# Working Through a Nanobody Interface on a Streptomyces Epimerase-Family Protein

One aspartate, on a surface helix with greasy residues close by, gives this site its character: a binder has to answer a negative charge and cover oily surface at once. The target is an NAD-dependent epimerase/dehydratase family protein from Streptomyces, and the sequence shown may be only one domain of it. The binder is a nanobody. Every structure and every outcome here is computed; nothing has been measured in a laboratory.

Target sequence: MLAGAPLVDVDETAPLRPDSAAAYSATKAVAEKIVLDANAPGFATVSIRPRFVWGPGSFLVEGLAADAKAGQFAWIDGGRHTTDVTFVENAVEGLVLGWQRGRPGQAYFVTDRHRVTLRDFLETQFEIYGVDAAIPDMDAETTAGEVPVPARWFLGQECTLRTDKAALELGYEPVVEYAAGLDAVRNSVAADRT

Starting binder sequence: QVQLVESGGGLVQAGGSLRLSCAASGSSISRFRVGWYRQAPGKQRDFLAVISILFFTKYADSVKGRFTISRDNAKNTAYLQMNSLKVEDTAVYYCAAESRASLEYDYWGQGTQVTVSS

The two are predicted to dock like this:
Amino acid sequence: MLAGAPLVDVDETAPLRPDSAAAYSATKAVAEKIVLDANAPGFATVSIRPRFVWGPGSFLVEGLAADAKAGQFAWIDGGRHTTDVTFVENAVEGLVLGWQRGRPGQAYFVTDRHRVTLRDFLETQFEIYGVDAAIPDMDAETTAGEVPVPARWFLGQECTLRTDKAALELGYEPVVEYAAGLDAVRNSVAADRT
Amino acid sequence: QVQLVESGGGLVQAGGSLRLSCAASGSSISRFRVGWYRQAPGKQRDFLAVISILFFTKYADSVKGRFTISRDNAKNTAYLQMNSLKVEDTAVYYCAAESRASLEYDYWGQGTQVTVSS
Repeated sequence: MLAGAPLVDVDETAPLRPDSAAAYSATKAVAEKIVLDANAPGFATVSIRPRFVWGPGSFLVEGLAADAKAGQFAWIDGGRHTTDVTFVENAVEGLVLGWQRGRPGQAYFVTDRHRVTLRDFLETQFEIYGVDAAIPDMDAETTAGEVPVPARWFLGQECTLRTDKAALELGYEPVVEYAAGLDAVRNSVAADRT
Repeated sequence: QVQLVESGGGLVQAGGSLRLSCAASGSSISRFRVGWYRQAPGKQRDFLAVISILFFTKYADSVKGRFTISRDNAKNTAYLQMNSLKVEDTAVYYCAAESRASLEYDYWGQGTQVTVSS
């Protein structure tokens, strides 16, 4: 997981930030470093790097929806920056292909290859989870002291990833289209309510 | 399932400070909104502070400026720093890991006593 500055079409050579003040992103960077550092003769390791994993039961999306229901969520600069997202079954496809075909010691970005604005993605998710509260919009420049660092980086920055390495080396293609993923989330939420 | 254990309570003089800890086990605290509440004898449980998964915070007016909620997801722990304590802050303090949107239930610790003497 990469944080700290806008990430526009980054590839797997982008530096990790394990010492980042954004504990969310730093925790994921440390976990990946442990996996890759374990790579050794006779014990090959491959890292699959999905971005913003979503789908039925996603703790991150459900947590953000709960925050929004509680009035503890705001758009940063309208939430209009572009992001990659990864439906859970597409992340699993990447994991399977990485296990089968990954080069030892390598990392591969995996996404849905369906870029959205963060706002379009999260508003759709929030609607599915029944969030009907008005969500305020914060200007990052004028409210910087009020916006936590993890929120500024997650909600206020573009994060788009190149997946050409996974395509070329693993044969990775998304196996679930965005609309089908949304239907899976809708069905899961409906089932939980019955 | 997450289990929460509060610590750091005790006896303190008015004007003093305490830091409460809420240690989580069984699940990562990073998945939850974390809140602090208190209950004085014969009173209802009062909201004090909450910190979201993206670190947004909200405080009750009675503690704003004196209390600070924080979280350290790497240590699986949340904190309540309490400064400028008053006798009326005497209560049992609870932390809560607040539910995901689809499941809508909360997990609570057993509480820790804070007693402020004049």

Residues are numbered sequentially along each chain, not by an antibody scheme. The aspartate is the target's D67. In the starting model, the binder's R33, in CDR1, forms a salt bridge with it and hydrogen-bonds to the target's Q72, while the backbone of the binder's I53, in CDR2, also hydrogen-bonds to D67. The binder's L54, F55 and F56 extend CDR2 over a hydrophobic patch that includes the target's L64, P148, P150, A151 and L155. From CDR3, the binder's R100 pairs with the target's E62, and its E104 with the target's K69.

Each mutant below is compared with the running best, which at first is the starting design.

## I53L + S102N

Does I53L + S102N cost us anything in predicted binding to the target?

No, the mutant is predicted to gain binding, and it becomes the running best. In CDR2, the binder's I53 touches the target's G63 and L64; L53 touches L60 and G63 instead, and its backbone keeps the hydrogen bond to D67. In CDR3, S102 and N102 both rest against the target's Y129. The contacts change too little to explain the gain, and the two substitutions can't be separated.

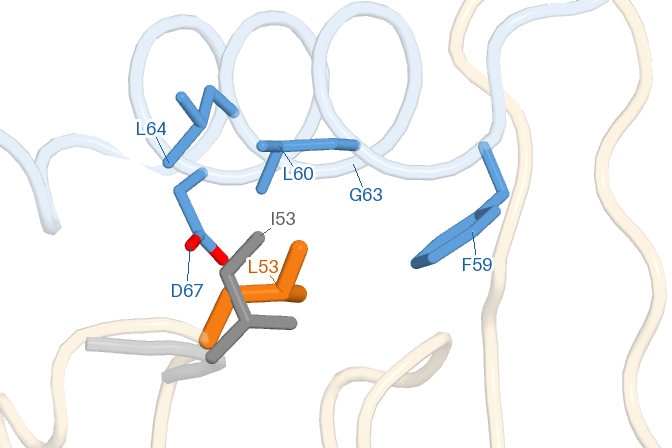
The I53L substitution, with the old side chain in gray, the new one in orange, and the target's F59, L60, G63, L64 and D67 in blue. Each close-up shows one of several predicted models, with close polar atoms joined by dashes; the text goes by what most predictions agree on, which may be fewer bonds.

## R33L + S99R

If R33L + S99R went into the binder, would the modelled complex be more or less stable?

Far less stable, by prediction, so the running best stays. The binder's R33 has a salt bridge to the target's D67, a hydrogen bond to Q72 and packing on A66. L33 keeps only packing on D67. In CDR3, S99 hardly meets the target, whereas R99 lies against F59. Leucine has no charge to offer D67, which probably hurts, though the pair is tested together.

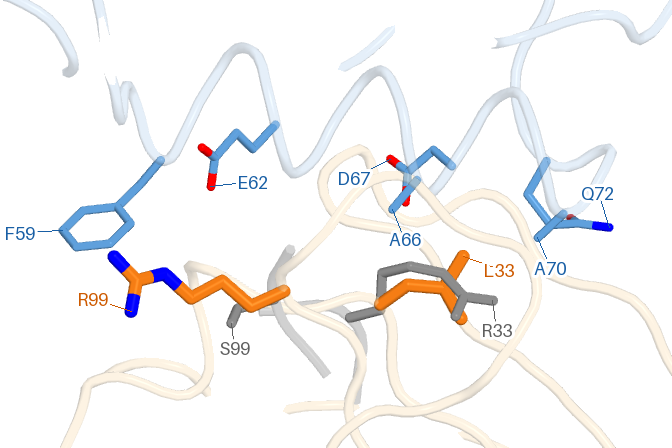
The R33L and S99R substitutions, with the target's F59, E62, A66, D67, A70 and Q72.

## R31I + L54I

Would you keep the R31I + L54I variant or drop it?

Drop it; predicted binding suffers, and the running best is unchanged. In CDR1, I31 still touches the target's F59, just as R31 does. In CDR2, L54 covers the target's L64, A151, F154 and L155, but I54 reaches only F73 and L155. Its neighbors F55 and F56 also lose contacts, with P150 and with P148 and A151. Isoleucine is as greasy as leucine but shaped differently, so it may fill this patch less well.

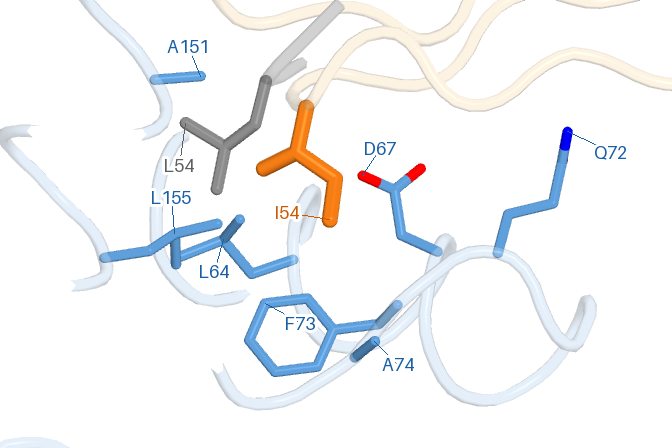
The L54I substitution, with the target's L64, D67, Q72, F73, A74, A151 and L155.

## S52Y

Does S52Y cost us anything in predicted binding?

Yes, a great deal of binding is predicted to be lost, and the mutant is not carried forward. The binder's S52 is a small CDR2 residue touching the target's D67 and Q72. With Y52 the model finds no placement it can trust, so no new contacts can be read. Tyrosine is much bulkier than serine, and this snug spot may lack room for it. Here the substitution stands alone, so the loss is its own.

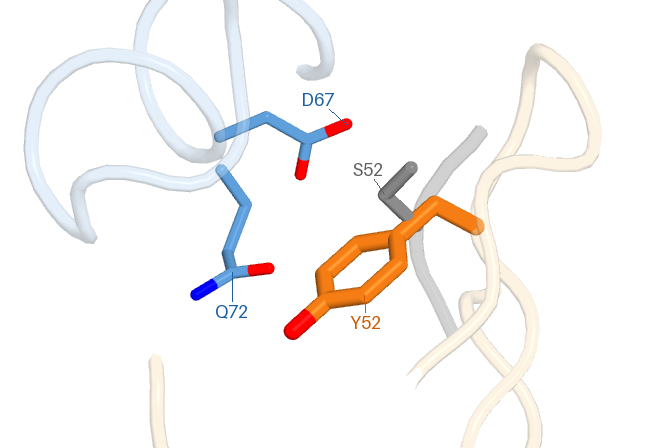
The S52Y substitution, with the target's D67 and Q72.

## L54P + A101S

If L54P + A101S went into the binder, would the modelled complex be more or less stable?

Much less stable, by prediction; the running best stands. L54 covers the target's L64, A151, F154 and L155. In CDR3, A101 touches A65 and Y129, and its backbone hydrogen-bonds to K69. The mutant yields no dependable arrangement in which to look for either set of contacts. Proline restricts the backbone and may disturb CDR2, but the share owed to A101S is unknown.

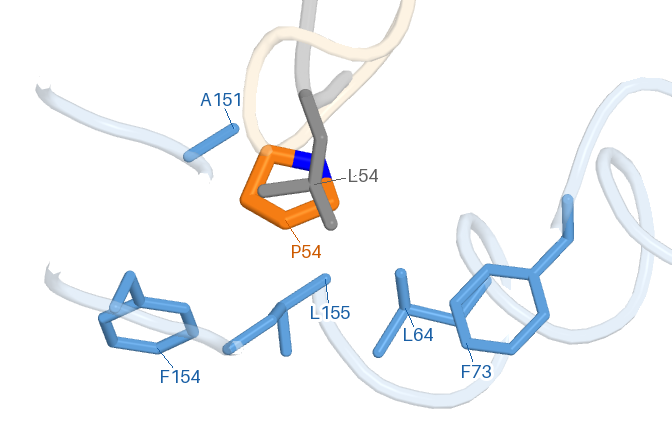
The L54P substitution, with the target's L64, F73, A151, F154 and L155.

## L53Y + L54Y

Would you keep the L53Y + L54Y variant or drop it?

Drop it; predicted binding falls sharply, and the running best remains. The binder's L53 touches the target's L60 and G63 and holds D67 through its backbone, while L54 lies over L64, A151, F154 and L155. With two tyrosines, the modelled position is too uncertain to interpret. Two larger, more polar side chains probably fit this greasy surface poorly, though which one matters more is open.

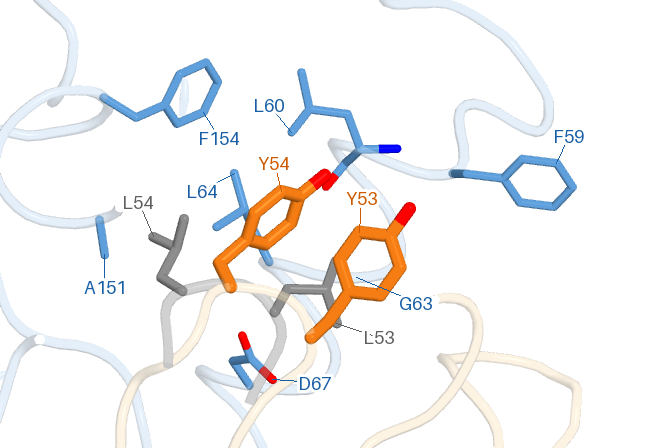
The L53Y and L54Y substitutions, with the target's F59, L60, G63, L64, D67, A151 and F154.

## R33N + F56E

Does R33N + F56E cost us anything in predicted binding?

Yes, the predicted loss is large, and the mutant is set aside. The binder settles differently on the target. N33 only grazes the target's G57, F59 and E62, without R33's salt bridge to D67. F56 touches P148 and A151 and hydrogen-bonds to Q72 through its backbone; E56 instead touches F59 and hydrogen-bonds to that residue's backbone. Giving up a positive charge near D67 and a greasy ring near P148 plausibly hurts, but the two effects are not separated.

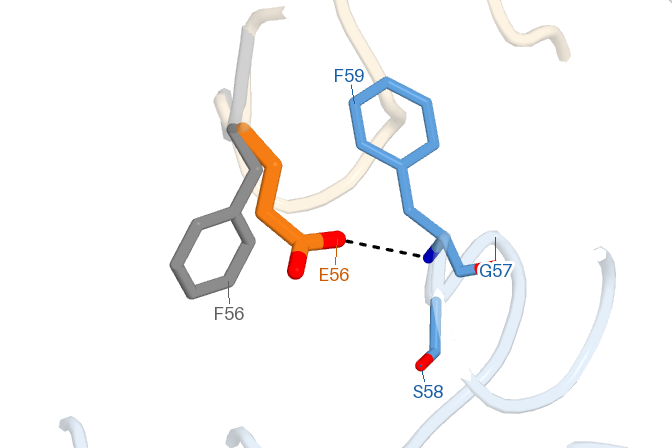
The F56E substitution, with the old binder laid onto the new pose and the target's G57, S58 and F59.

## F55W + K58F

If F55W + K58F went into the binder, would the modelled complex be more or less stable?

Far less stable, by prediction, and the running best is kept. The binder's F55 lies against the target's P148 and P150, and K58 makes only slight contact with Q72. Neither replacement can be placed reliably. Both are bulky aromatics, and their combined size may be hard to fit in, but nothing here shows which is to blame.

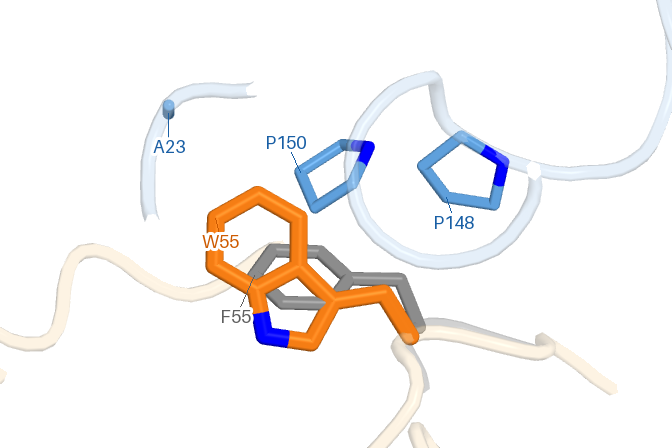
The F55W substitution, with the target's A23, P148 and P150.

## F56W

Would you keep the F56W variant or drop it?

Keep it; predicted binding improves, and this mutant becomes the running best. The binder's F56 touches the target's P148 and A151. W56 keeps both, along with the backbone hydrogen bond to Q72, and adds F73, A74 and L155. Nearby, K58 gains contact with Q72 and a hydrogen bond to the backbone of A70. Tryptophan's larger aromatic surface probably covers more of the patch. As the only substitution, F56W earns the credit.

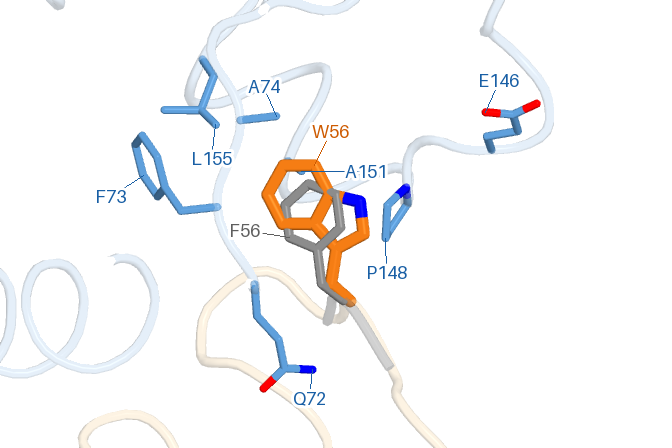
The F56W substitution, with the target's Q72, F73, A74, E146, P148, A151 and L155.

## F55D + R100G

Does F55D + R100G cost us anything in predicted binding?

No, the mutant is predicted to gain binding, and it is carried forward as the running best. D55 still touches the target's P148 and P150, as F55 does. In CDR3, R100 is by now only brushing E62 and A66, and G100 does much the same. L54 gains P150, while A101 gains E62 and loses A65. These small shifts don't clearly explain the improvement, nor do they say which substitution brings it.

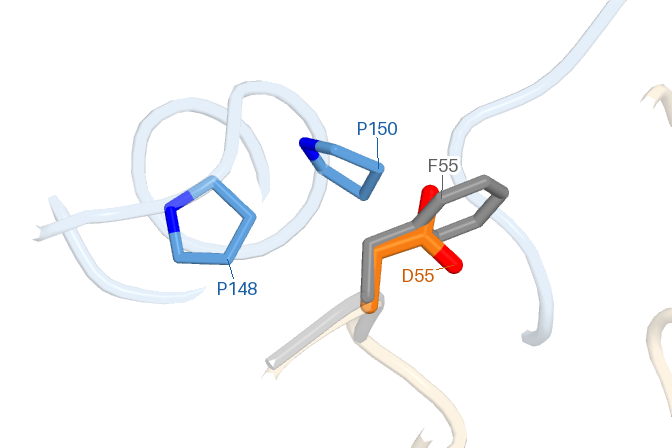
The F55D substitution, with the target's P148 and P150.

## L103Y

If L103Y went into the binder, would the modelled complex be more or less stable?

Less stable, by prediction, so the running best stays. In CDR3, the binder's L103 nestles against the target's A66, K69 and A70. Y103 leaves all three and instead touches and hydrogen-bonds to D192, while A101 loses Y129. Tyrosine's extra size and polarity probably suit the leucine's place poorly, and the new hydrogen bond doesn't make up for it. Only one residue changes, so the loss belongs to L103Y.

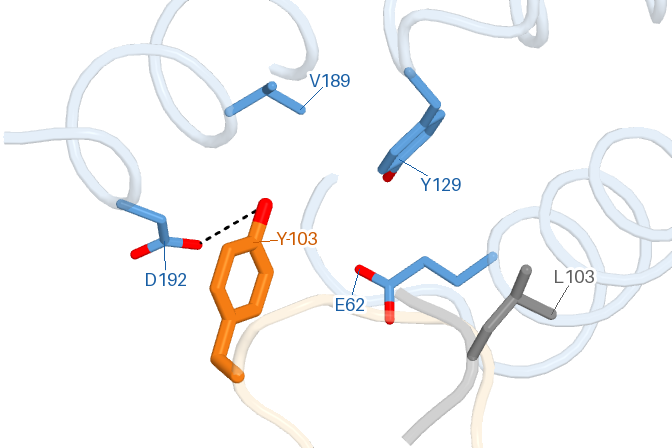
The L103Y substitution, with the old binder laid onto the new pose and the target's E62, Y129, V189 and D192.

## L53I + G100K

Would you keep the L53I + G100K variant or drop it?

Drop it; predicted binding suffers, and the running best holds its place. I53 gives up the target's L60 but keeps G63, L64 and the backbone hydrogen bond to D67, and adds packing on D67. K100 does no more than graze A66. The losses lie mostly elsewhere: W56's backbone hydrogen bond to Q72, A101's contact with Y129 and L103's with A70. They are consistent with a looser fit, but don't show which substitution causes it.

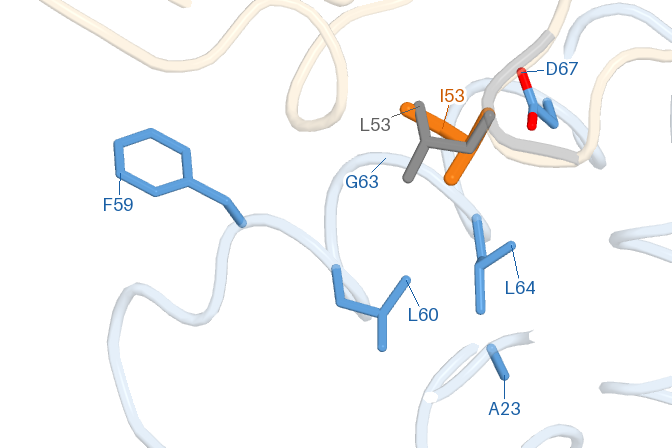
The L53I substitution, with the target's A23, F59, L60, G63, L64 and D67.

## V50D + L53R

Does V50D + L53R cost us anything in predicted binding?

No real cost is predicted; binding holds about level, and the running best is retained. In CDR2, D50 gains a hydrogen bond to the target's Q72. R53 forms a salt bridge with D67 and a hydrogen bond to the backbone of G63, but loses L60 and L64. Meanwhile R33 loses its packing on A66 and D67, and K58 its hydrogen bond to A70. The gains and losses may roughly cancel.

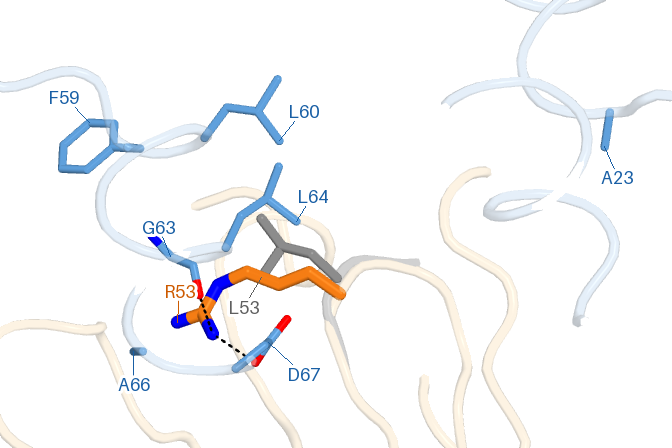
The L53R substitution, with the target's A23, F59, L60, G63, L64, A66 and D67.

## R31S + A101V

If R31S + A101V went into the binder, would the modelled complex be more or less stable?

Less stable, by prediction, and the running best is unchanged. S31 still touches the target's F59. In CDR3, V101 keeps Y129 but loses A101's contact with E62 and its backbone hydrogen bond to K69. Valine is bulkier than alanine and may hold the loop slightly away, though R31S could contribute too.

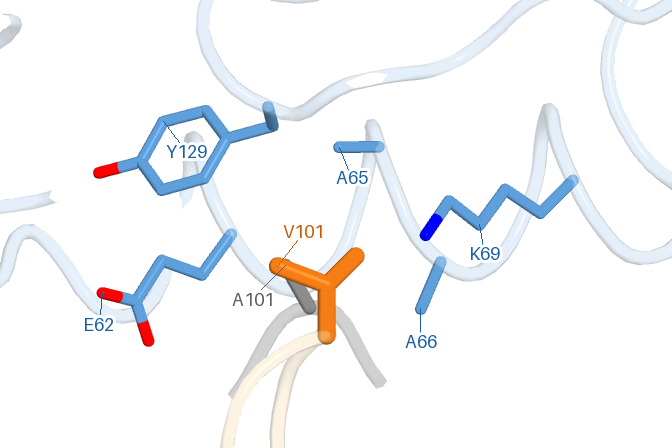
The A101V substitution, with the target's E62, A65, A66, K69 and Y129.

## W56H + L103W

Would you keep the W56H + L103W variant or drop it?

Drop it; predicted binding drops steeply, and the running best survives. W56 spans the target's Q72, F73, A74, P148, A151 and L155, and L103 sits against A66, K69 and A70. The mutant gives no trustworthy view of what replaces them. Histidine is smaller and more polar than tryptophan, so it probably covers the patch less well, but L103W changes at the same time.

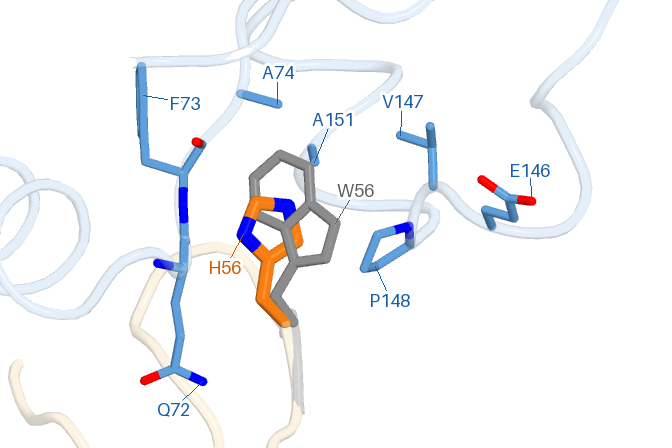
The W56H substitution, with the variant laid onto the earlier design's pose and the target's Q72, F73, A74, E146, V147, P148 and A151.

## L53Y + D55N

Does L53Y + D55N cost us anything in predicted binding?

Yes, a large loss is predicted, and the running best stays as it is. L53 touches the target's L60, G63 and L64 and holds D67 through its backbone; D55 touches P148 and P150. Neither new residue gets a position worth reading. Tyrosine's bulk at 53 may be the trouble, while D55N removes a negative charge at nearly constant size. The pair leaves their shares unresolved.

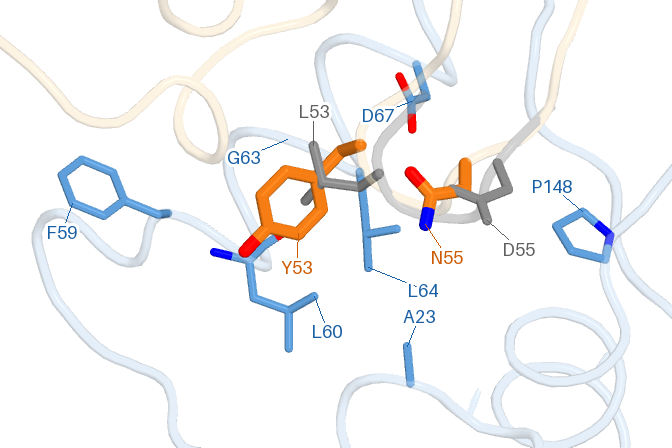
The L53Y and D55N substitutions, with the target's A23, F59, L60, G63, L64, D67 and P148.

## The overall best

The best design overall is the F55D + R100G mutant, which also carries I53L, S102N and F56W. It is predicted to bind far better than the starting design, with a confidently modelled interface.

Final binder sequence: QVQLVESGGGLVQAGGSLRLSCAASGSSISRFRVGWYRQAPGKQRDFLAVISLLDWTKYADSVKGRFTISRDNAKNTAYLQMNSLKVEDTAVYYCAAESGANLEYDYWGQGTQVTVSS

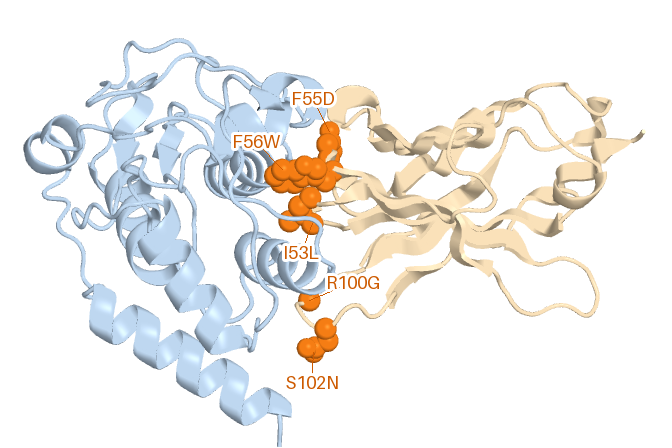
The whole final complex, with the target in pale blue, the binder in pale orange, and the side chains that differ from the start as orange spheres.

## What this target wants from a binder

The predictions favor a positive charge facing the target's D67. The binder's R33 supplies it, and both mutants that remove it fall far behind, though each carries a second substitution.

They also favor a broad, greasy CDR2. At 56, a large aromatic is the clearest lesson: tryptophan wins on its own, while glutamate and histidine appear only in losing pairs. At 54, leucine is the safe choice, since isoleucine, proline and tyrosine all come with losses, always in company. At 53, leucine serves well and arginine holds level alongside V50D, but tyrosine fails in both its pairings. At 55, aspartate is accepted beside the target's prolines, although the contacts don't say why.

Small residues suit the tight places. S52 should stay small, as S52Y fails alone. A101 probably should too, with less certainty. At 103, leucine fits against the target's A66, K69 and A70, and tyrosine alone does worse.

What to avoid, then, is bulk at 52, polar replacements for the aromatic at 56, and the loss of the arginine that answers D67.